Engineer: How does a small helical binder hold on to a surface of strands and loops, where greasy side chains and exposed backbone lie among charged and polar groups? The target is a bacterial Immunity protein 40 domain-containing protein, and the binder has 65 residues.

Target sequence: MVRSTIAYLDLYQGNDMENIWSSKIDAILSVGHSLERIGVRNWALEREAALKALQQLSAIGVAILGGDVYVVQGENIEPNYDNWYCNREAEENEADFVARSVAKAQRYIVNYLTSANNVLFAIVPNT

Starting binder: MKLEKWEELKESWKEFAESVFGDEEIAKEVLEDLDEKIKEEDENGDLVETPFEIFVQAFKERLEQ

Computed backbone of the complex, before any changes:
């Protein structure tokens, strides 16, 4: 648990660039396109980059809550509102949830039918 | 994500909140408050399609309040 008091938290929320998820997760996901221009605190990754990121998140024990699909239109990135999610099952331990949620994300991204070059995937990690 | 998708997600998130966030009662209260807000926006014609992440963000922010 991060040592955060109300006063300490207020100081950091009012100021700076901070991690979106965590230093480790942001280092993995920030290879993608920033979504901040459209008000989303995340990155959108091309299919192969997203699959690589999922392997890296799995390796550090991070489960995947779900994700969103974005399309590139010229210089703009916009959601198309396709998504997936994976909910923890009753009595599922963390390691099993990580494995199952990463696998579900991988299947969604691999099987996503699209024209070859204009979709991106934003991954929502469990933090 | 539209209202009917939210209903499906909401039911799953009751179990999800317990398993992931560790406090079932607080998480259920927060989920009910979020549900009320979403339905209010829908009734007012203000609910628009929204990425899945935004619902996750809204839920987590309410848990931390």
């Amino acid at each position: 648990m991060v040592r955060s008091t109300i006063a300490y938290l207020d100081l950091y929320q009012g100021n700076d660039m901070e991690n979106i998820w965590s230093s480790k997760i942001d280092a993995i996901l920030s290879v993608g396109h920033s979504l901040e221009r459209i008000g989303v605190r995340n990155w959108a990754l091309e299919r192969e980059a997203a699959l690589k990121a999922l392997q890296q998140l799995s390796a550090i024990g991070v489960a995947i809550l779900g994700g969103d699909v974005y399309v590139v239109q010229g210089e703009n990135i916009e959601p198309n509102y396709d998504n997936w999610y994976c909910n923890r099952e009753a009595e599922e331990n963390e390691a099993d949830f990580v494995a199952r949620s990463v696998a579900k994300a991988q299947r969604y991204i691999v099987n996503y039918l699209t024209s070859a070059n204009n979709v991106l995937f934003a991954i929502v990690p469990n933090t | 994500m539209k209202l009917e998708k939210w209903e499906e997600l909401k039911e799953s998130w009751k179990e999800f909140a317990e398993s992931v966030f560790g406090d079932e009662e607080i998480a259920k209260e927060v989920l009910e408050d979020l549900d009320e807000k979403i339905k209010e926006e829908d009734e007012n014609g203000d609910l628009v399609e929204t990425p899945f992440e935004i619902f996750v963000q809204a839920f987590k922010e309410r848990l931390e309040q």

Analyst: It has to cover the nonpolar parts while leaving the polar groups with partners or access to water. The starting design approaches with its first and third helices. All structures and binding outcomes here are model predictions, not assay measurements. Each mutant is compared with the reference, meaning the best design so far.

Engineer: Take F52L, in helix 3. The binder's Phe52 lies against the target's Leu65, Gly66, Asn83, Tyr85 and Val124, and its backbone hydrogen-bonds to Asp68.

Analyst: Predicted affinity falls sharply, and the mutant has no reliable placement on the target. Glycine leaves a strand's backbone exposed, and a flat ring can probably cover that patch in a way that branched leucine cannot.

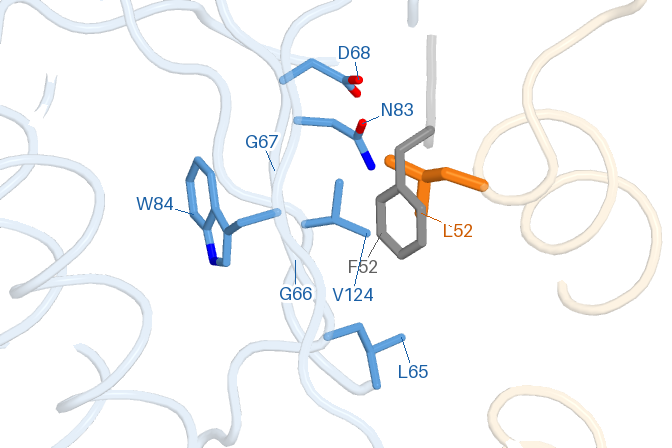
F52L laid onto the reference pose near target Leu65, Gly66 and Val124, with the old side chain gray, the new one orange and target residues blue. Only one of the repeated predictions is pictured each time, with dashes for its possible hydrogen bonds; the text goes by what most predictions agree on, which may be fewer bonds.

Engineer: What about P51V next door, where the proline rests on the target's Pro79 and Tyr81?

Analyst: This is expected to be a much weaker binder, with no dependable docking. Proline restrains the backbone at the start of helix 3 and fits well against aromatic rings, and valine may fall short in both roles.

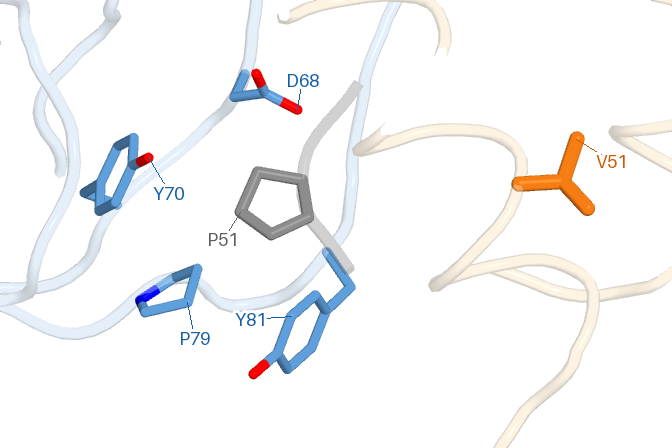
P51V superimposed on the reference pose, with target Pro79 and Tyr81.

Engineer: In helix 1, Ser19 touches the target's Arg88. What does S19N do?

Analyst: Predicted affinity rises greatly, and this mutant becomes the reference. Asn19 contacts Asn87 and Arg88 and hydrogen-bonds to the Arg88 backbone, plausibly because its amide reaches farther than a serine hydroxyl. The pose also shifts, bringing the binder's Trp13, Phe16 and Val20 against Tyr85, Cys86 and Asn87 respectively, while its Glu53 leaves Trp21 and Val124. The gain may therefore extend beyond the new bond.

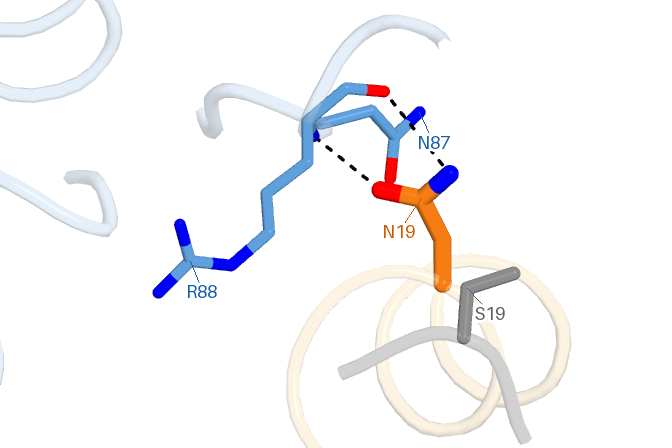
S19N beside target Asn87 and Arg88, with the old binder laid onto the new pose.

Engineer: T50S alters the binder's loop before helix 3, where Thr50 only grazes the target's Tyr81.

Analyst: Predicted affinity is about level, so threonine stays. Serine just brushes the target's Tyr8 and Tyr81, suggesting that the missing methyl group contributes little.

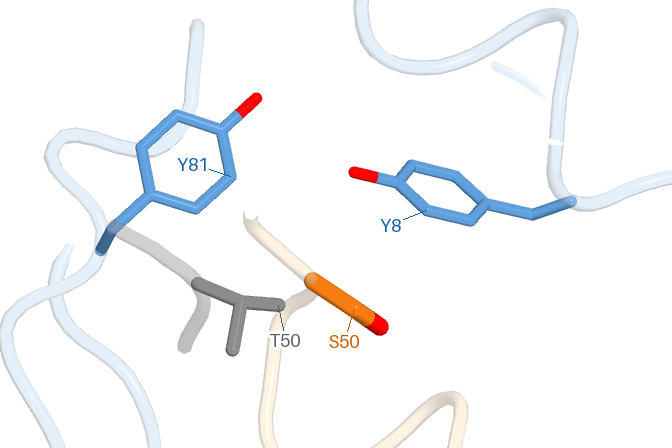
T50S with target Tyr8 and Tyr81.

Engineer: And F59Q? Phe59, in helix 3, has no lasting contact with the target.

Analyst: Expect a far weaker binder, for which no trustworthy pose emerges. Interface contacts don't explain this. The ring may support the binder's own core, where a polar glutamine would fit poorly.

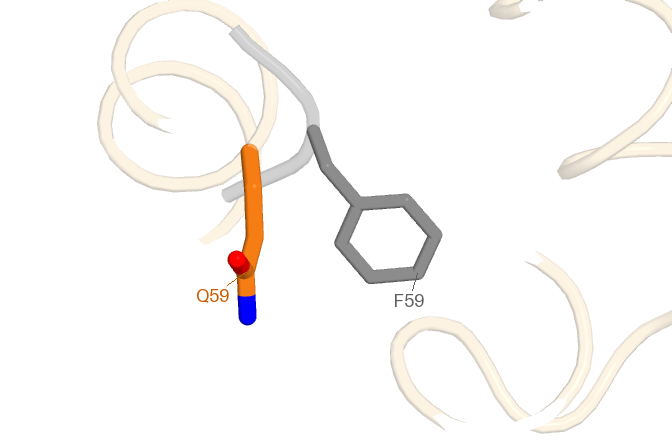
F59Q laid onto the reference pose, with no target residue near enough to draw.

Engineer: F16Y adds a hydroxyl to a helix 1 ring that sits against the target's Leu65, Tyr85 and Cys86.

Analyst: There is little change in predicted affinity, and the reference keeps phenylalanine. Tyr16 hydrogen-bonds to the backbone of Leu65 and Cys86 and packs against Tyr85, Cys86 and Asn87. The new bonds may only repay the cost of taking the hydroxyl out of water.

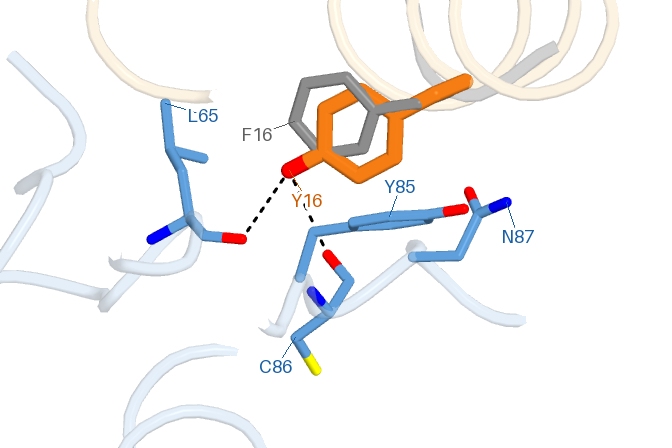
F16Y among target Leu65, Tyr85, Cys86 and Asn87.

Engineer: How does T50G fare, removing the loop side chain that skims the target's Tyr81?

Analyst: It is expected to be a stronger binder, and the new reference carries it along with S19N. Gly50 itself still hardly meets Tyr81. However, the binder's Met1 and Lys5 now reach that ring, and Lys5 forms a salt bridge with the target's Asp82, while the binder's Glu49 leaves Tyr81. Glycine allows backbone angles that threonine and serine disfavor, which may let the loop and helix 1 settle differently.

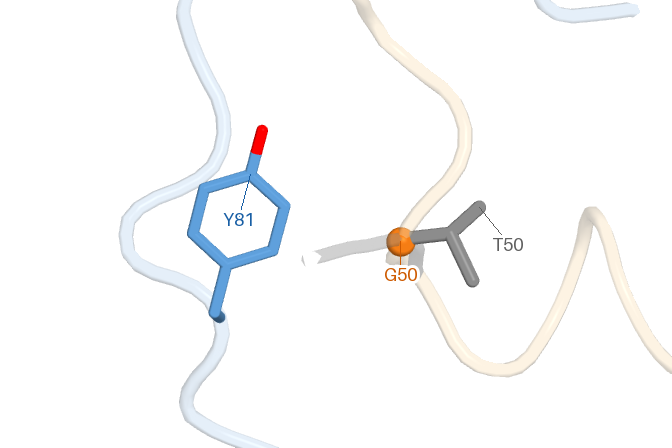
T50G near target Tyr81.

Engineer: K2I comes near the start of helix 1, where Lys2 holds no consistent target contact.

Analyst: Predicted affinity falls a long way. Ile2 does pack against Tyr81, but the pose shifts. The binder's Val48 and Glu49 take up new contacts, while Met1 loses Tyr81 and Lys5 loses its hydrogen bond to that residue's backbone. The added hydrophobic contact seems to displace a better arrangement.

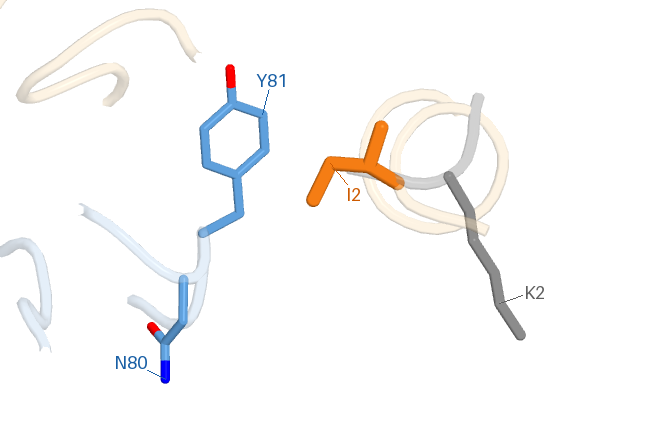
K2I beside target Asn80 and Tyr81.

Engineer: In helix 3, Gln57 leans on the target's Trp21 and hydrogen-bonds to the Arg41 backbone. What happens with Q57F?

Analyst: The mutant is expected to bind about as well as the reference, and is not kept. Phe57 lies against Trp21 and Arg41 without the hydrogen bond. The binder's Glu53 meanwhile trades Val40 and Tyr70 for Trp21 and Val124, so gains and losses appear to cancel.

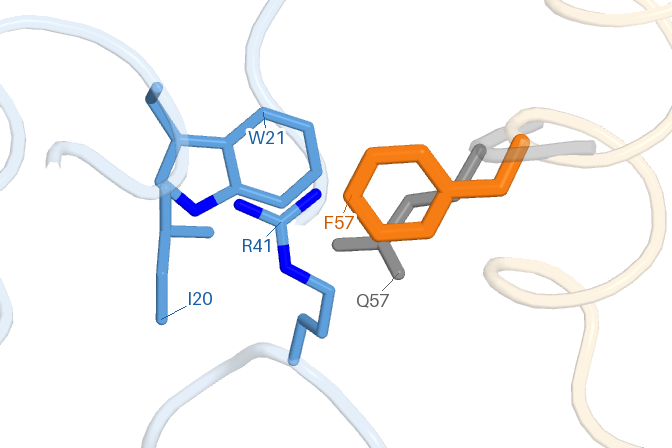
Q57F with target Ile20, Trp21 and Arg41.

Engineer: Consider E53F, then. Glu53 contacts the target's Val40 and hydrogen-bonds to Asn42 and Tyr70. Its backbone bonds to Asp68, whose negative charge lies close to its own.

Analyst: The result is a steep fall in predicted affinity. Phe53 keeps the backbone bond and touches Trp21, Val40, Arg41, Asn42 and Val124, but the side-chain hydrogen bonds disappear, and the binder's Val48 and Pro51 lose contacts too. Polar partnerships and fit here probably matter more than relieving the charge repulsion.

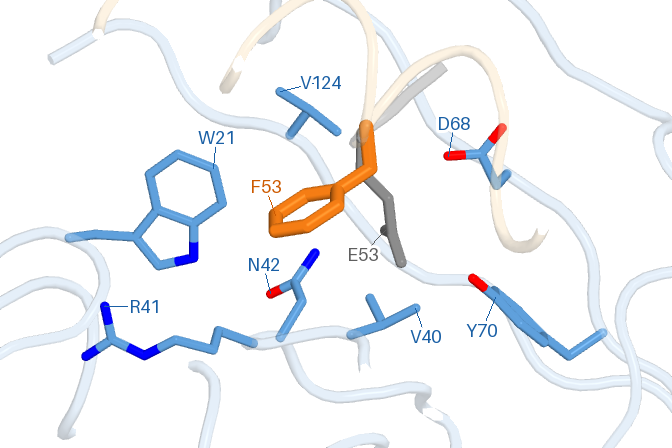
E53F among target Trp21, Val40, Asn42, Asp68 and Tyr70.

Engineer: L9T changes a helix 1 leucine that, in this reference, only brushes the target's Asn83.

Analyst: That is expected to be a weaker binder. Thr9 keeps no regular target contact, and although the binder's Val48 gains Tyr81, Met1 and Lys5 both lose it. Threonine is less suited to a helix than leucine, so it may unsettle the stretch that presents those residues.

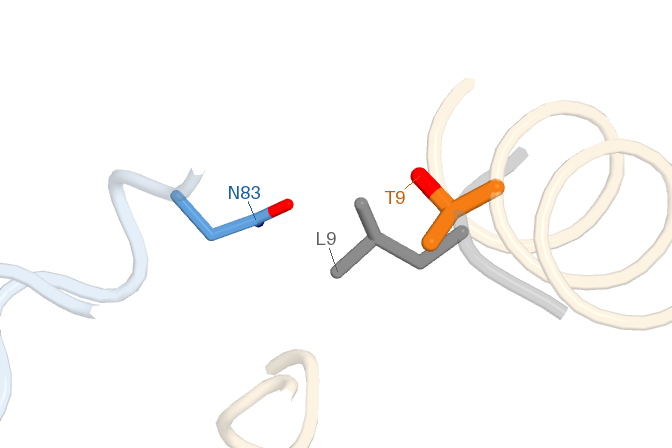
L9T near target Asn83.

Engineer: What does F16A do to the binder, trimming the ring that meets Leu65, Tyr85 and Cys86?

Analyst: Predicted affinity falls heavily. Ala16 has no sustained hold on the target, and the binder adopts a different pose. A methyl group is presumably too small to anchor helix 1 across those residues.

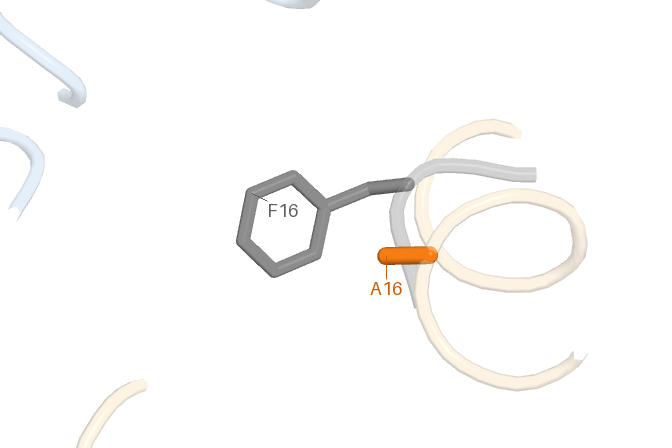
F16A with the old binder laid onto the new pose and no target residue near enough to draw.

Engineer: F52G removes the binder's side chain over Leu65, Gly66, Asn83, Tyr85 and Val124, at the position whose backbone bonds to Asp68.

Analyst: A much weaker binder is expected, and its position on the target is uncertain. Glycine leaves the patch uncovered and can loosen a helix. Together with the leucine result, this suggests a need for the ring's size and shape.

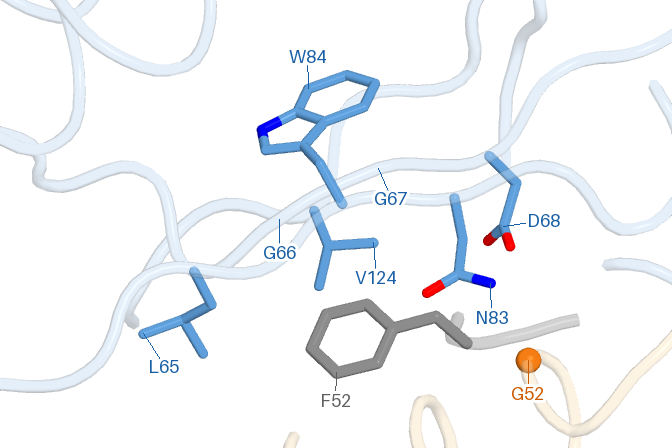
F52G placed on the reference pose, with target Leu65, Gly66, Asp68 and Val124.

Engineer: Now F16Y in the reference that carries Gly50. Phe16 still contacts the target's Leu65, Tyr85 and Cys86.

Analyst: This time predicted affinity falls sharply. Tyr16 packs much as before and bonds to the Leu65 backbone, though not to that of Cys86. The binder's Asn19 gains a bond to Asn87, but Lys5 loses both Tyr81 and the Asp82 salt bridge. Accommodating the hydroxyl may cost contacts that arrived with Gly50, which would explain why the earlier design tolerates it.

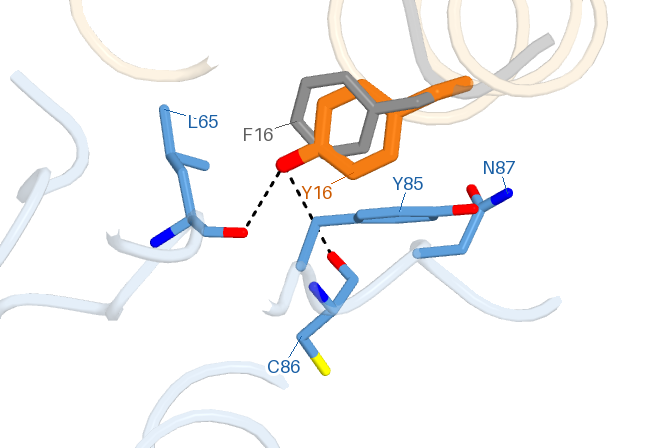
F16Y alongside target Leu65, Tyr85, Cys86 and Asn87.

Engineer: W13L puts a smaller side chain in helix 1, where Trp13 rests against the target's Tyr85.

Analyst: Predicted affinity rises, making this the reference. Leu13 has no persistent target contact, but the binder's Lys2 now touches Asn80 and Tyr81 and hydrogen-bonds to the Pro79 backbone. Met1 leaves Tyr81, and Lys5 and Asn19 lose their bonds to the Tyr81 and Arg88 backbones. Shedding bulk may let the helix seat better, though these exchanges don't settle the cause.

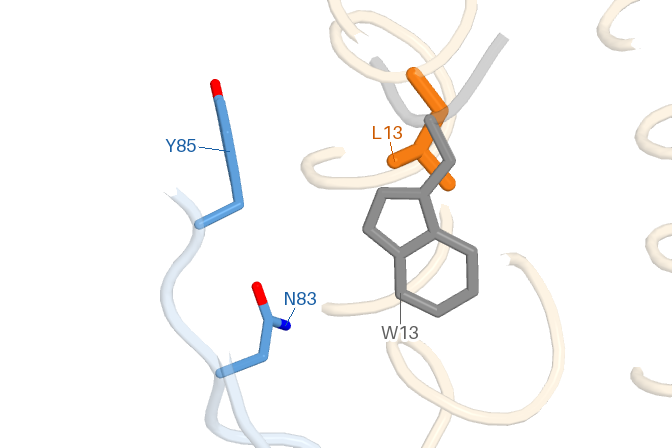
W13L near target Asn83 and Tyr85.

Engineer: And P51L, replacing the helix 3 proline that lies against the target's Tyr81?

Analyst: It is expected to be a far weaker binder, without a credible bound arrangement. As with valine, nonpolar bulk apparently cannot replace proline's compact, constrained ring.

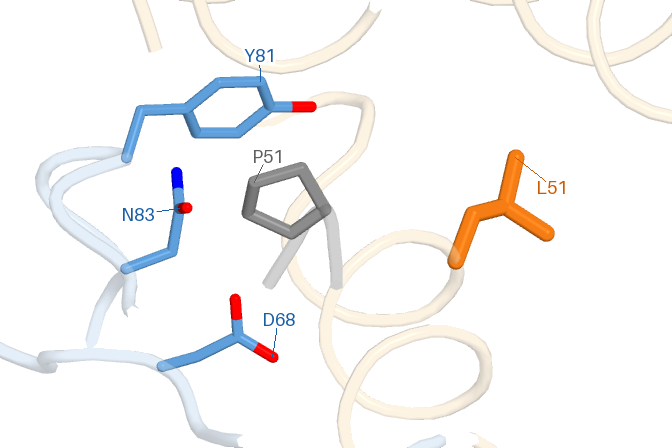
P51L overlaid on the reference pose, with target Asp68, Tyr81 and Asn83.

Engineer: Which design is best overall?

Analyst: The one combining S19N, T50G and W13L. It is expected to be a much stronger binder than the starting design, and its interface is predicted with confidence.

Final binder: MKLEKWEELKESLKEFAENVFGDEEIAKEVLEDLDEKIKEEDENGDLVEGPFEIFVQAFKERLEQ

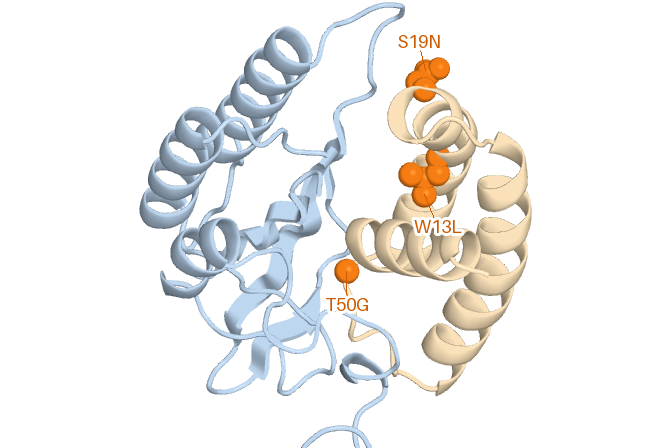
The final complex, with the target pale blue, the binder pale orange and side chains that differ from the start as orange spheres.

Engineer: So what does this target want from a binder?

Analyst: The predictions favor phenylalanine at binder positions 52 and 16, the first covering the target's Leu65 to Gly67, Tyr85 and Val124, the second meeting Leu65 and Tyr85 to Asn87. They favor Pro51 against Tyr81, preceded by a flexible Gly50 whose backbone bonds to Tyr70. Around these they favor polar partners: the binder's Asn19 for Asn87 and Arg88, Glu53 for Asn42, and Lys2 and Lys5 for the loop around Tyr81 and the acidic Asp82. Leucine suits positions 9 and 13, and Phe59 seems worth keeping even away from the interface, while position 57 accepts glutamine or phenylalanine.

They argue against shrinking either anchoring ring, replacing the proline with valine or leucine, or putting hydrophobic residues in place of Lys2 or Glu53. Tyrosine at 16 is neutral at best, since a new contact seems to help only when the rest of the interface can accommodate it.